Scientist: The target is a DUF721 domain-containing protein from Gammaproteobacteria: MASDRRREGRRAARVVKDLLEERHRPRNALERLVKHAALRESWTEQLRAVLPPAIAPHCSVGDMDGARLTIHVVDSSWATRLRFELPKVEPALRALGDFAAVEEIRIRTAP

The starting design is this 70-residue minibinder: DDDDDDEIDRLLENERFARALLREIREEQWRIRREGDGDDAEAEEEEKWFARVRDALEELIEVRREERAQ

This is the structural model for those sequences.
């Protein structure tokens, strides 16, 4: 059972990789999407670096459109905790160059 | 370039990146459908390719979730 799941996981990962390397792939669009996904992951890492360690794993960046940052949180309990901590975190977050222009922070649950 | 390919392989092992990419793929597929009026065969083939990637990423994420649940 466990080894079957791990083999399925490797096979599924190979299918994704093969598709991303297909000759007929829409290369320009794909490059843009991959870079955007990597950017969002980078923003999440930066956010987590300024959050309290107990809260950080439950939060990620959902979107950032200049002045508005949307933070996704796994459930309403962690969202409530983040709301209490956010005023203390906000100055450290804005000290980061990517977040310097943020004026509004939205919190949404995204399981 | 070689650096981009290595980065993709490394990033696909990251669950957050895989989910972020899936979101990007879904949004791009929706954009193509919304903007397509059915007279561009290249756009239709591109949408089909994104649908295949979407399905593969969904399977990858689901299999990894099941693996962790045991």
């Amino acid at each position: 059972m466990a080894s079957d799941r791990r083999r399925e996981g490797r096979r599924a990962a190979r299918v994704v990789k093969d598709l991303l390397e297909e000759r007929h792939r829409p290369r320009n669009a794909l490059e843009r999407l991959v870079k955007h996904a990597a950017l969002r992951e980078s923003w999440t890492e930066q956010l987590r670096a300024v959050l309290p360690p107990a809260i950080a794993p439950h939060c990620s960046v959902g979107d950032m459109d200049g002045a508005r940052l949307t933070i996704h949180v796994v459930d309403s309990s962690w969202a409530t905790r983040l709301r209490f901590e956010l005023p203390k975190v906000e100055p450290a977050l804005r000290a980061l160059g990517d977040f310097a222009a943020v004026e509004e922070i939205r919190i949404r649950t995204a399981p | 370039d070689d650096d981009d390919d290595d980065e993709i392989d490394r990033l696909l092992e990251n669950e957050r990146f895989a989910r972020a990419l899936l979101r990007e793929i879904r949004e791009e597929q929706w954009r193509i459908r919304r903007e397509g009026d059915g007279d561009d065969a290249e756009a239709e083939e591109e949408e089909k390719w994104f649908a295949r990637v979407r399905d593969a990423l969904e399977e990858l994420i689901e299999v990894r979730r099941e693996e962790r649940a045991q």

Where do they meet?

Colleague: Mostly along the target's helices. Target Val16, Leu19, Leu20, Leu30, Leu33, Val34 and Ala37 offer a nonpolar surface, bordered by charged residues such as Lys17, Glu22, Arg40 and Glu41. All three binder helices contribute. Every structure here is computed, and each verdict reflects a prediction about the interface, not a measured affinity.

Scientist: Call the best design so far the parent, and compare each mutant with it. What does p.Leu57Tyr do in the binder's third helix?

Colleague: It is predicted to diminish binding. Leu57 rests against target Val16, whereas the mutant cannot be placed reliably on the target. Tyrosine may be too long or polar for that spot.

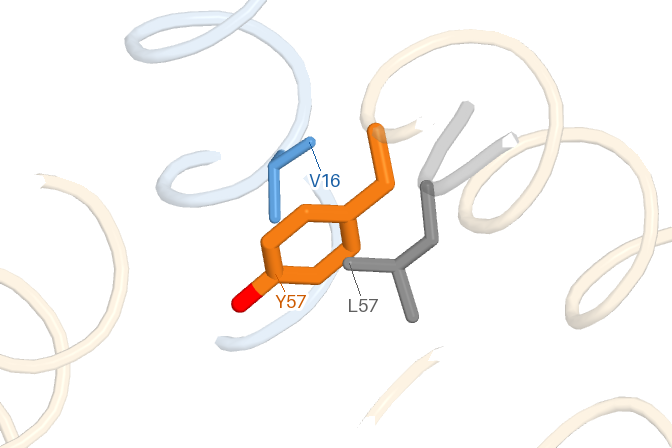
Binder p.Leu57Tyr beside target Val16, with the old side chain gray, the new one orange and target residues blue. In every panel, a dashed line is a polar contact in that particular model; the description keeps to bonds found in a majority of the models.

Scientist: And p.Val53Trp, one turn earlier?

Colleague: That is predicted to destabilize the complex severely. Val53 touches target Leu19, but with tryptophan no trustworthy binding arrangement emerges. The large indole probably has no room where a compact valine fits.

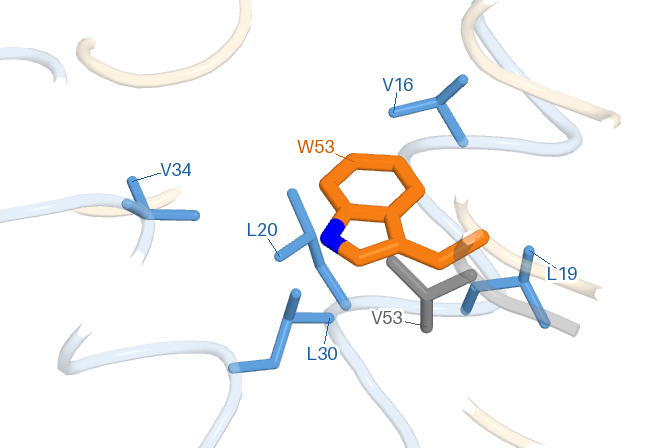
Binder p.Val53Trp with target Val16, Leu19, Leu20, Leu30 and Val34.

Scientist: What about p.Arg52Lys next door?

Colleague: Predicted binding is essentially unchanged, so the parent stays. Both side chains lie against target Leu19, but lysine loses arginine's salt bridge to target Glu22. That charge pair seems to contribute little.

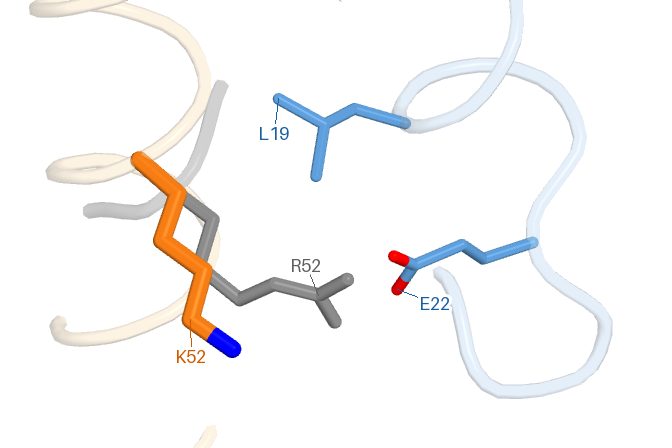
Binder p.Arg52Lys with target Leu19 and Glu22.

Scientist: Suppose p.Glu59Asp and p.Glu67Tyr come together in that helix.

Colleague: The pair is predicted to diminish binding. Glu59 only grazes target Ala12, and the shorter aspartate makes no lasting contact. Tyr67 stays against target Arg5 and Arg6 and adds a hydrogen bond to Arg6. Removing a negative charge near those arginines might hurt, but neither substitution is isolated.

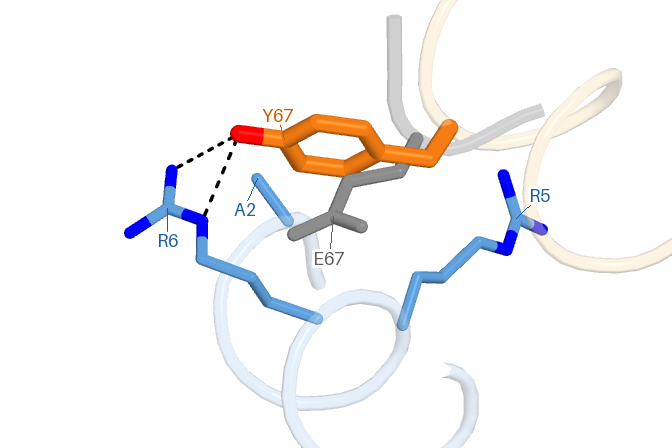
Binder p.Glu67Tyr with target Ala2, Arg5 and Arg6.

Scientist: How does p.Trp49Tyr fare, earlier in the same helix?

Colleague: It is predicted to boost binding, and this mutant becomes the parent. Tyrosine keeps tryptophan's hydrogen bond to the target Leu19 backbone and its contacts with Leu19, Arg25 and Pro26, while giving up target Leu20 and Leu30. Binder Leu21 also gains target Leu33. Perhaps the smaller ring lets the helices settle better.

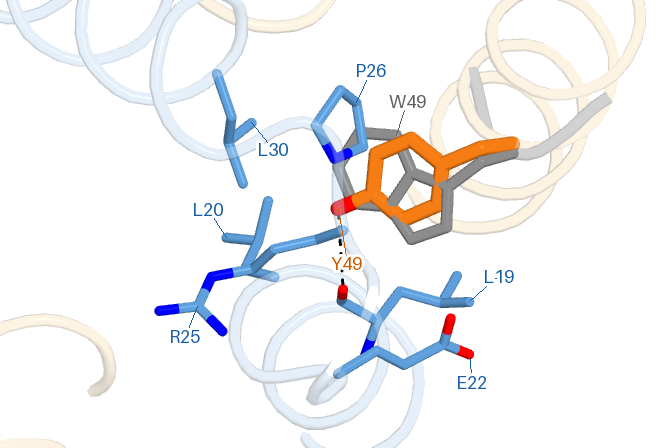
Binder p.Trp49Tyr with target Leu19, Leu20, Glu22, Arg25, Pro26 and Leu30.

Scientist: What happens with p.Leu21Gln in the second helix?

Colleague: A large loss of binding is predicted. The leucine nestles against target Leu33, Val34 and Ala37, and the glutamine mutant has no dependable placement. Burying a polar amide against that hydrophobic patch is probably costly.

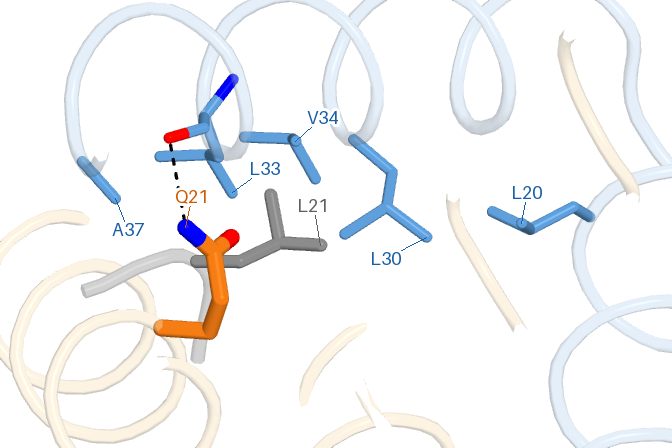
Binder p.Leu21Gln with target Leu20, Leu30, Leu33, Val34 and Ala37.

Scientist: And p.Ile8Leu in the first helix, with p.Ala20Phe in the second?

Colleague: Together they are predicted to stabilize the complex greatly, and both carry forward in the new parent. Ile8 touches target Lys17, while Leu8 also reaches target Leu20 and Glu21. Ala20 meets target Ala37, while Phe20 extends to Arg40 and Glu41, whose carbon chains can support a ring. Binder Phe17 gains target Val34, though binder Glu24 leaves Ala37. Broader packing plausibly explains the gain, but the credit cannot be divided.

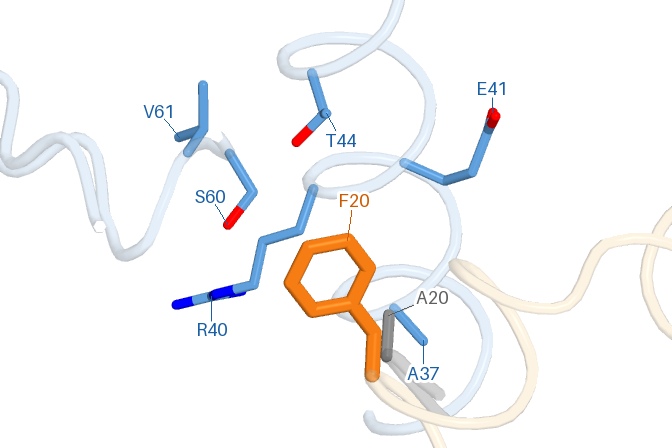
Binder p.Ala20Phe with target Ala37, Arg40, Glu41, Thr44, Ser60 and Val61.

Scientist: What about p.Asp5Ser in the first helix, with p.Asn14Ser in the following loop?

Colleague: This mutant is predicted to destabilize the complex. Ser5 replaces a like-charge encounter with target Glu21 by hydrogen bonds to Lys17 and Glu21. Ser14 keeps asparagine's hydrogen bond to target Glu41 but no longer lies against it. Binder Leu8 loses target Glu21, and binder Phe17 loses target Val34. The lost packing may outweigh the new bonds.

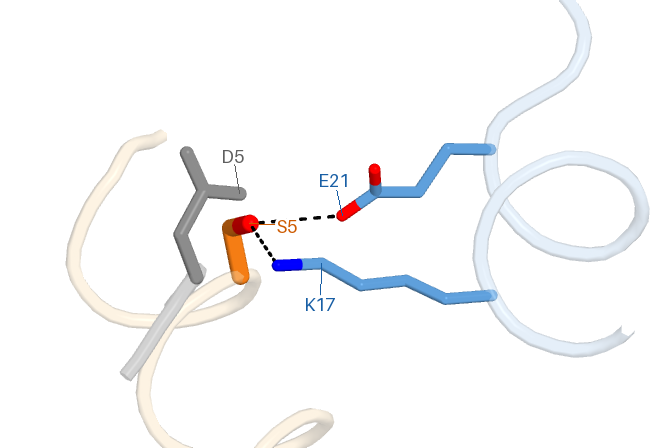
Binder p.Asp5Ser with target Lys17 and Glu21.

Scientist: How about p.Leu12Phe in the first helix and p.Glu46Leu in the third?

Colleague: They are predicted to diminish binding sharply. Leu12 touches target Val16 and Lys17, but phenylalanine keeps only Val16. Position 46 meets target Pro26 either way. Binder Leu8 loses target Leu20 and Glu21, and binder Asp9 loses target Lys17. The ring may push the first helix away, although either substitution could contribute.

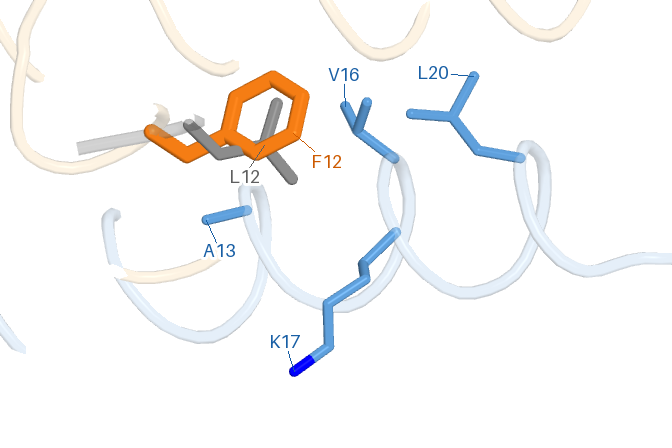
Binder p.Leu12Phe with target Ala13, Val16, Lys17 and Leu20.

Scientist: Take p.Arg16Ile in the second helix, with p.Glu67Leu.

Colleague: Binding is predicted to hold steady, and neither is kept. Ile16 preserves contact with target Glu41 and Thr44, shedding both the Glu41 salt bridge and an unfavorable approach to target Arg48. Those effects may cancel. Leu67 leans on target Arg5 and Arg6, which Glu67 only brushes in this parent, without evident benefit.

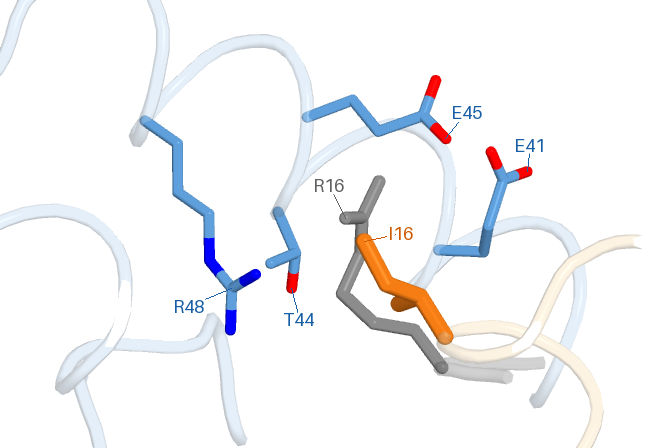
Binder p.Arg16Ile with target Glu41, Thr44, Glu45 and Arg48.

Scientist: What does p.Leu60His do in the third helix?

Colleague: It is predicted to destabilize the complex. Histidine meets the same target residues as leucine, Ala12, Ala13 and Val16, while binder Leu8 loses target Glu21. A polar ring is presumably a poorer match for this surface of methyl groups.

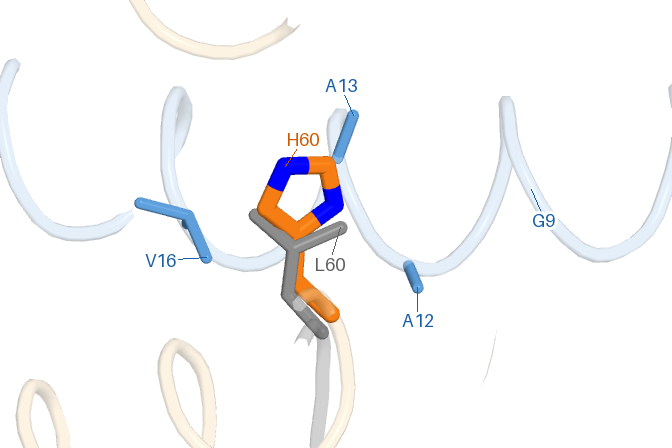
Binder p.Leu60His with target Gly9, Ala12, Ala13 and Val16.

Scientist: And p.Asp3Phe with p.Glu67Leu, at opposite ends of the binder?

Colleague: Expect binding to diminish greatly. Asp3 has no consistent partner, whereas Phe3 reaches target Glu31, Val34 and Lys35. Leu67 lies against target Ala2, Arg5 and Arg6. However, binder Glu28 loses its salt bridge to target Arg32, and binder Leu8 loses target Glu21. Since Leu67 is tolerated alongside Ile16, Phe3 is the likelier cause, perhaps by pulling the first helix out of place.

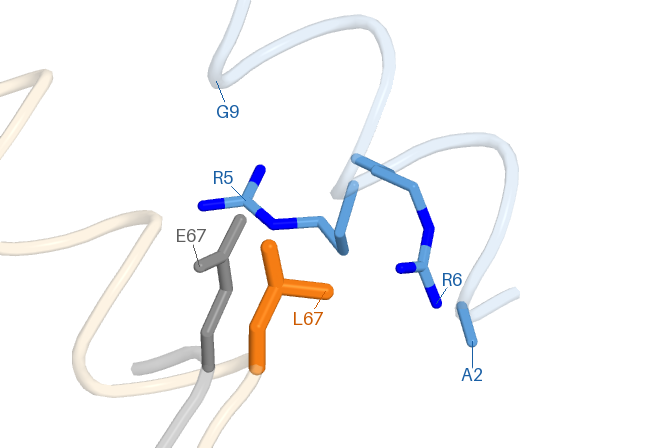
Binder p.Glu67Leu with target Ala2, Arg5, Arg6 and Gly9.

Scientist: What if p.Asp3Phe accompanies p.Leu60His?

Colleague: The complex is predicted to be strongly destabilized. Phe3 finds target Val34 and Lys35, while His60 retains only target Ala12. Binder Leu8 trades target Leu20 and Glu21 for Val16, and binder Asp9 loses target Lys17. The drop exceeds that with His60 alone, suggesting Phe3 adds to the disruption.

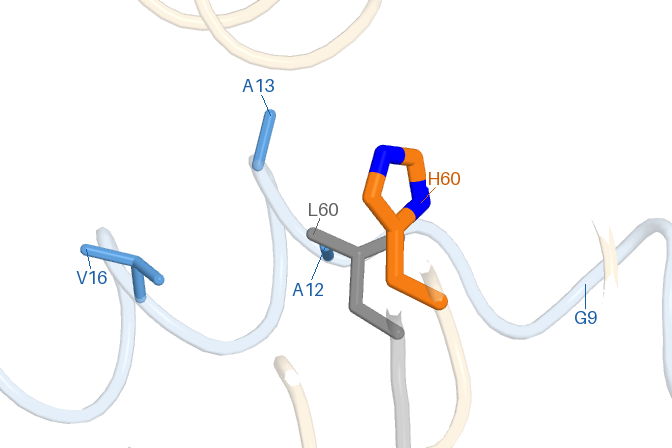
Binder p.Leu60His with target Gly9, Ala12, Ala13 and Val16.

Scientist: Does p.Gln70Glu at the C-terminus matter?

Colleague: Predicted binding hardly moves, so the parent remains. Glutamine just skims target Arg5, while glutamate sits against it and forms a salt bridge. At a chain end, such a pair probably gains little over contact with water.

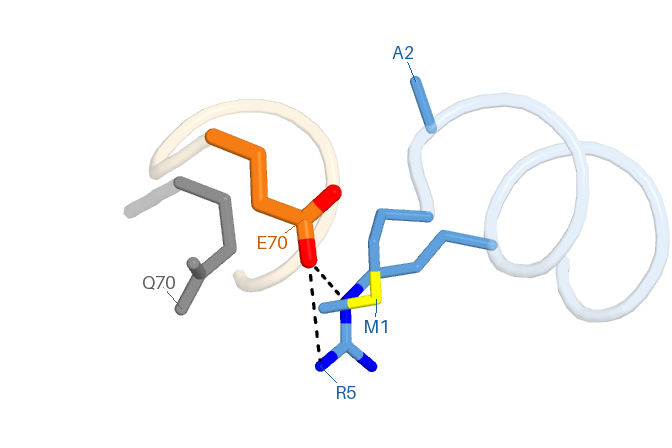
Binder p.Gln70Glu with target Met1, Ala2 and Arg5.

Scientist: How does p.Leu60His do with p.Glu66Arg, further along that helix?

Colleague: That combination is predicted to diminish binding substantially. His60 keeps target Ala12 and Ala13 but loses Val16. Glu66 lightly touches target Arg5, whereas Arg66 has no stable contact, and binder Phe17 loses target Val34. Reversing the charge near the target's arginines may compound the histidine's cost.

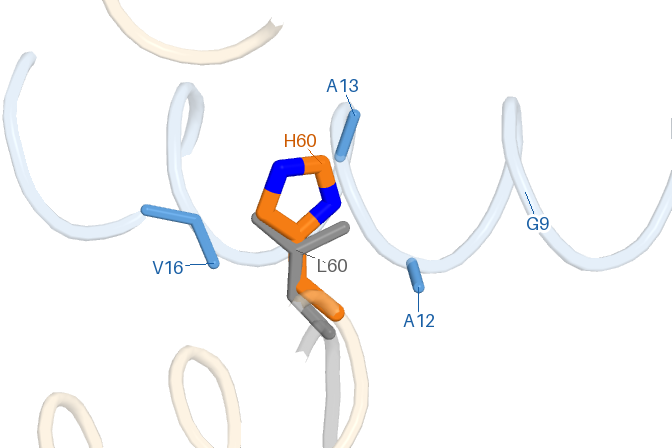
Binder p.Leu60His with target Gly9, Ala12, Ala13 and Val16.

Scientist: What about p.Asn14His with p.Leu21Ile?

Colleague: They are predicted to destabilize the complex severely. In the parent, Asn14 hydrogen-bonds to target Glu41, and Leu21 covers target Leu33, Val34 and Ala37. The mutant yields no credible bound structure. Isoleucine's branching near the backbone may fit badly, or histidine may disturb the loop, and the two cannot be separated.

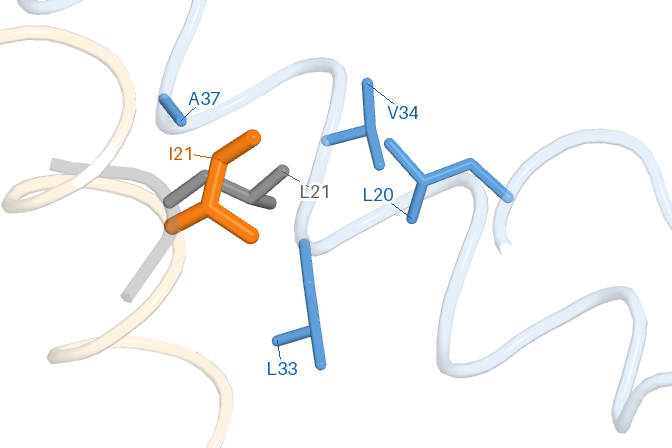
Binder p.Leu21Ile with target Leu20, Leu33, Val34 and Ala37.

Scientist: And p.Asn14Ser by itself?

Colleague: It is predicted to diminish binding greatly. Asparagine's hydrogen bond and close fit with target Glu41 dwindle to a glancing touch, and binder Phe17 again loses target Val34. Asn14 may help position the second helix. The milder loss when Ser5 is also present suggests partial compensation.

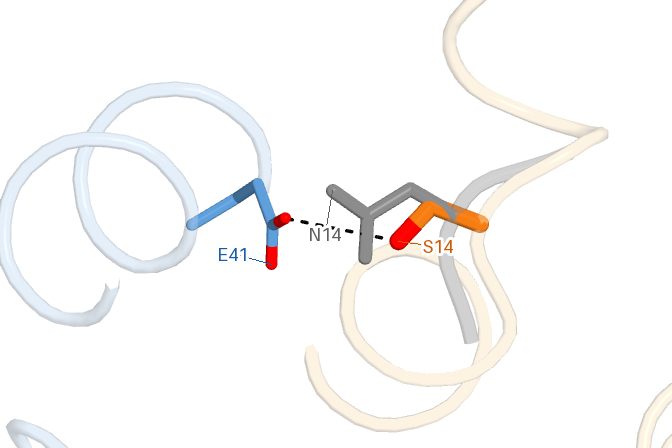
Binder p.Asn14Ser with target Glu41.

Scientist: What do p.Arg16Thr and p.Tyr49Phe do together?

Colleague: The complex is predicted to be about as stable as the parent, which stays. Thr16 still touches target Glu41 and Thr44, losing the salt bridge but hydrogen-bonding to target Arg48. Phe49 loses the backbone hydrogen bond to target Leu19, keeps the ring contacts and adds target Leu30. Neither lost bond looks essential, though gains could mask losses.

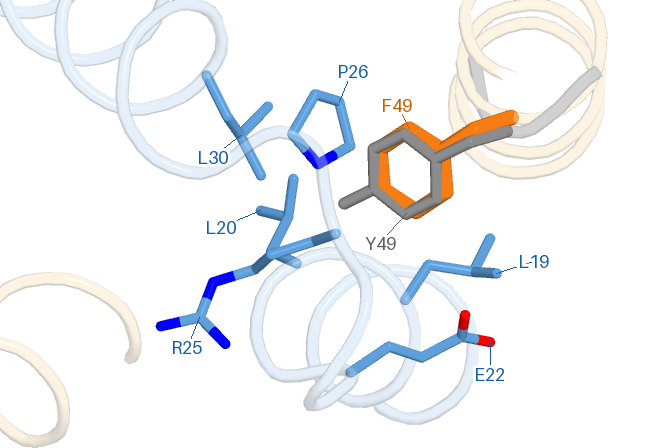
Binder p.Tyr49Phe with target Leu19, Leu20, Glu22, Arg25, Pro26 and Leu30.

Scientist: And p.Phe50Met with p.Glu66Asp in the third helix?

Colleague: A steep fall in binding is predicted. Phe50 spans target Pro26 and Leu33, whereas methionine meets Leu30 instead. Binder Glu46 also leaves target Pro26, and binder Phe17 leaves target Val34. Position 66 only grazes target Arg5 either way, so losing the ring is the likelier cause, though it is not isolated.

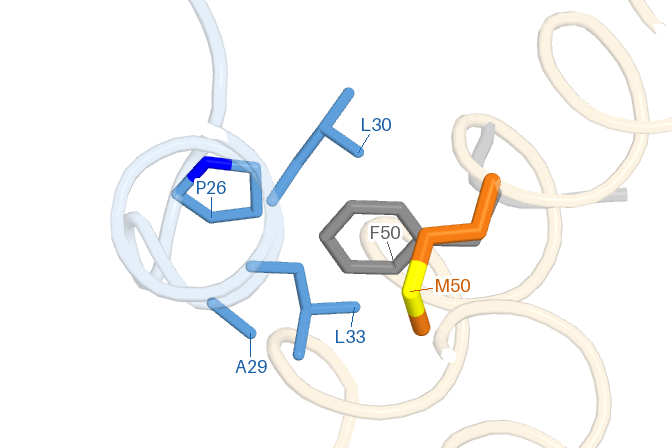
Binder p.Phe50Met with target Pro26, Ala29, Leu30 and Leu33.

Scientist: Which design comes out best overall?

Colleague: The one carrying p.Ile8Leu, p.Ala20Phe and p.Trp49Tyr. It is predicted to bind far better than the start, with a confidently modelled interface: DDDDDDELDRLLENERFARFLLREIREEQWRIRREGDGDDAEAEEEEKYFARVRDALEELIEVRREERAQ

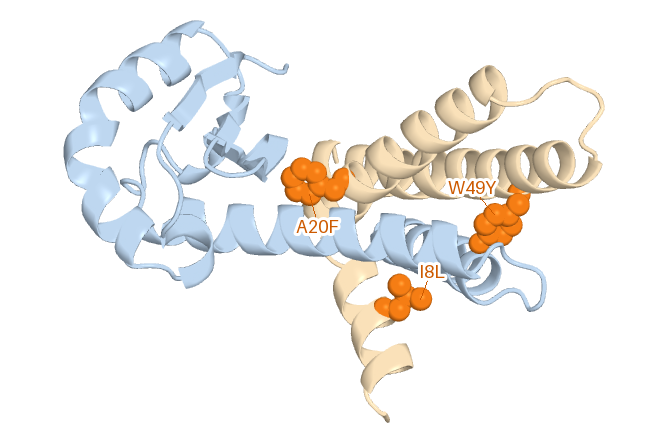
The final complex, with the target pale blue, the binder pale orange and the side chains that differ from the start as orange spheres.

Scientist: So what does this target want from a binder?

Colleague: The predictions favor well-fitted nonpolar side chains. Binder Leu21 and Phe17 cover the patch around target Val34 and Ala37, while Val53, Leu57 and Leu60 follow target Leu19, Val16 and Ala12. Leu8 and Phe20 are favored as a pair, and binder position 49 prefers a single aromatic ring to tryptophan. Keep binder Asn14 beside target Glu41 and, on less direct evidence, binder Leu12 and Phe50.

Charge appears more negotiable at binder positions 16, 52 and 70, and an extra contact or salt bridge does not guarantee better predicted binding. The predictions argue against bulky rings at binder positions 53 and 57, polar replacements at 21 and 60, and probably phenylalanine at 3.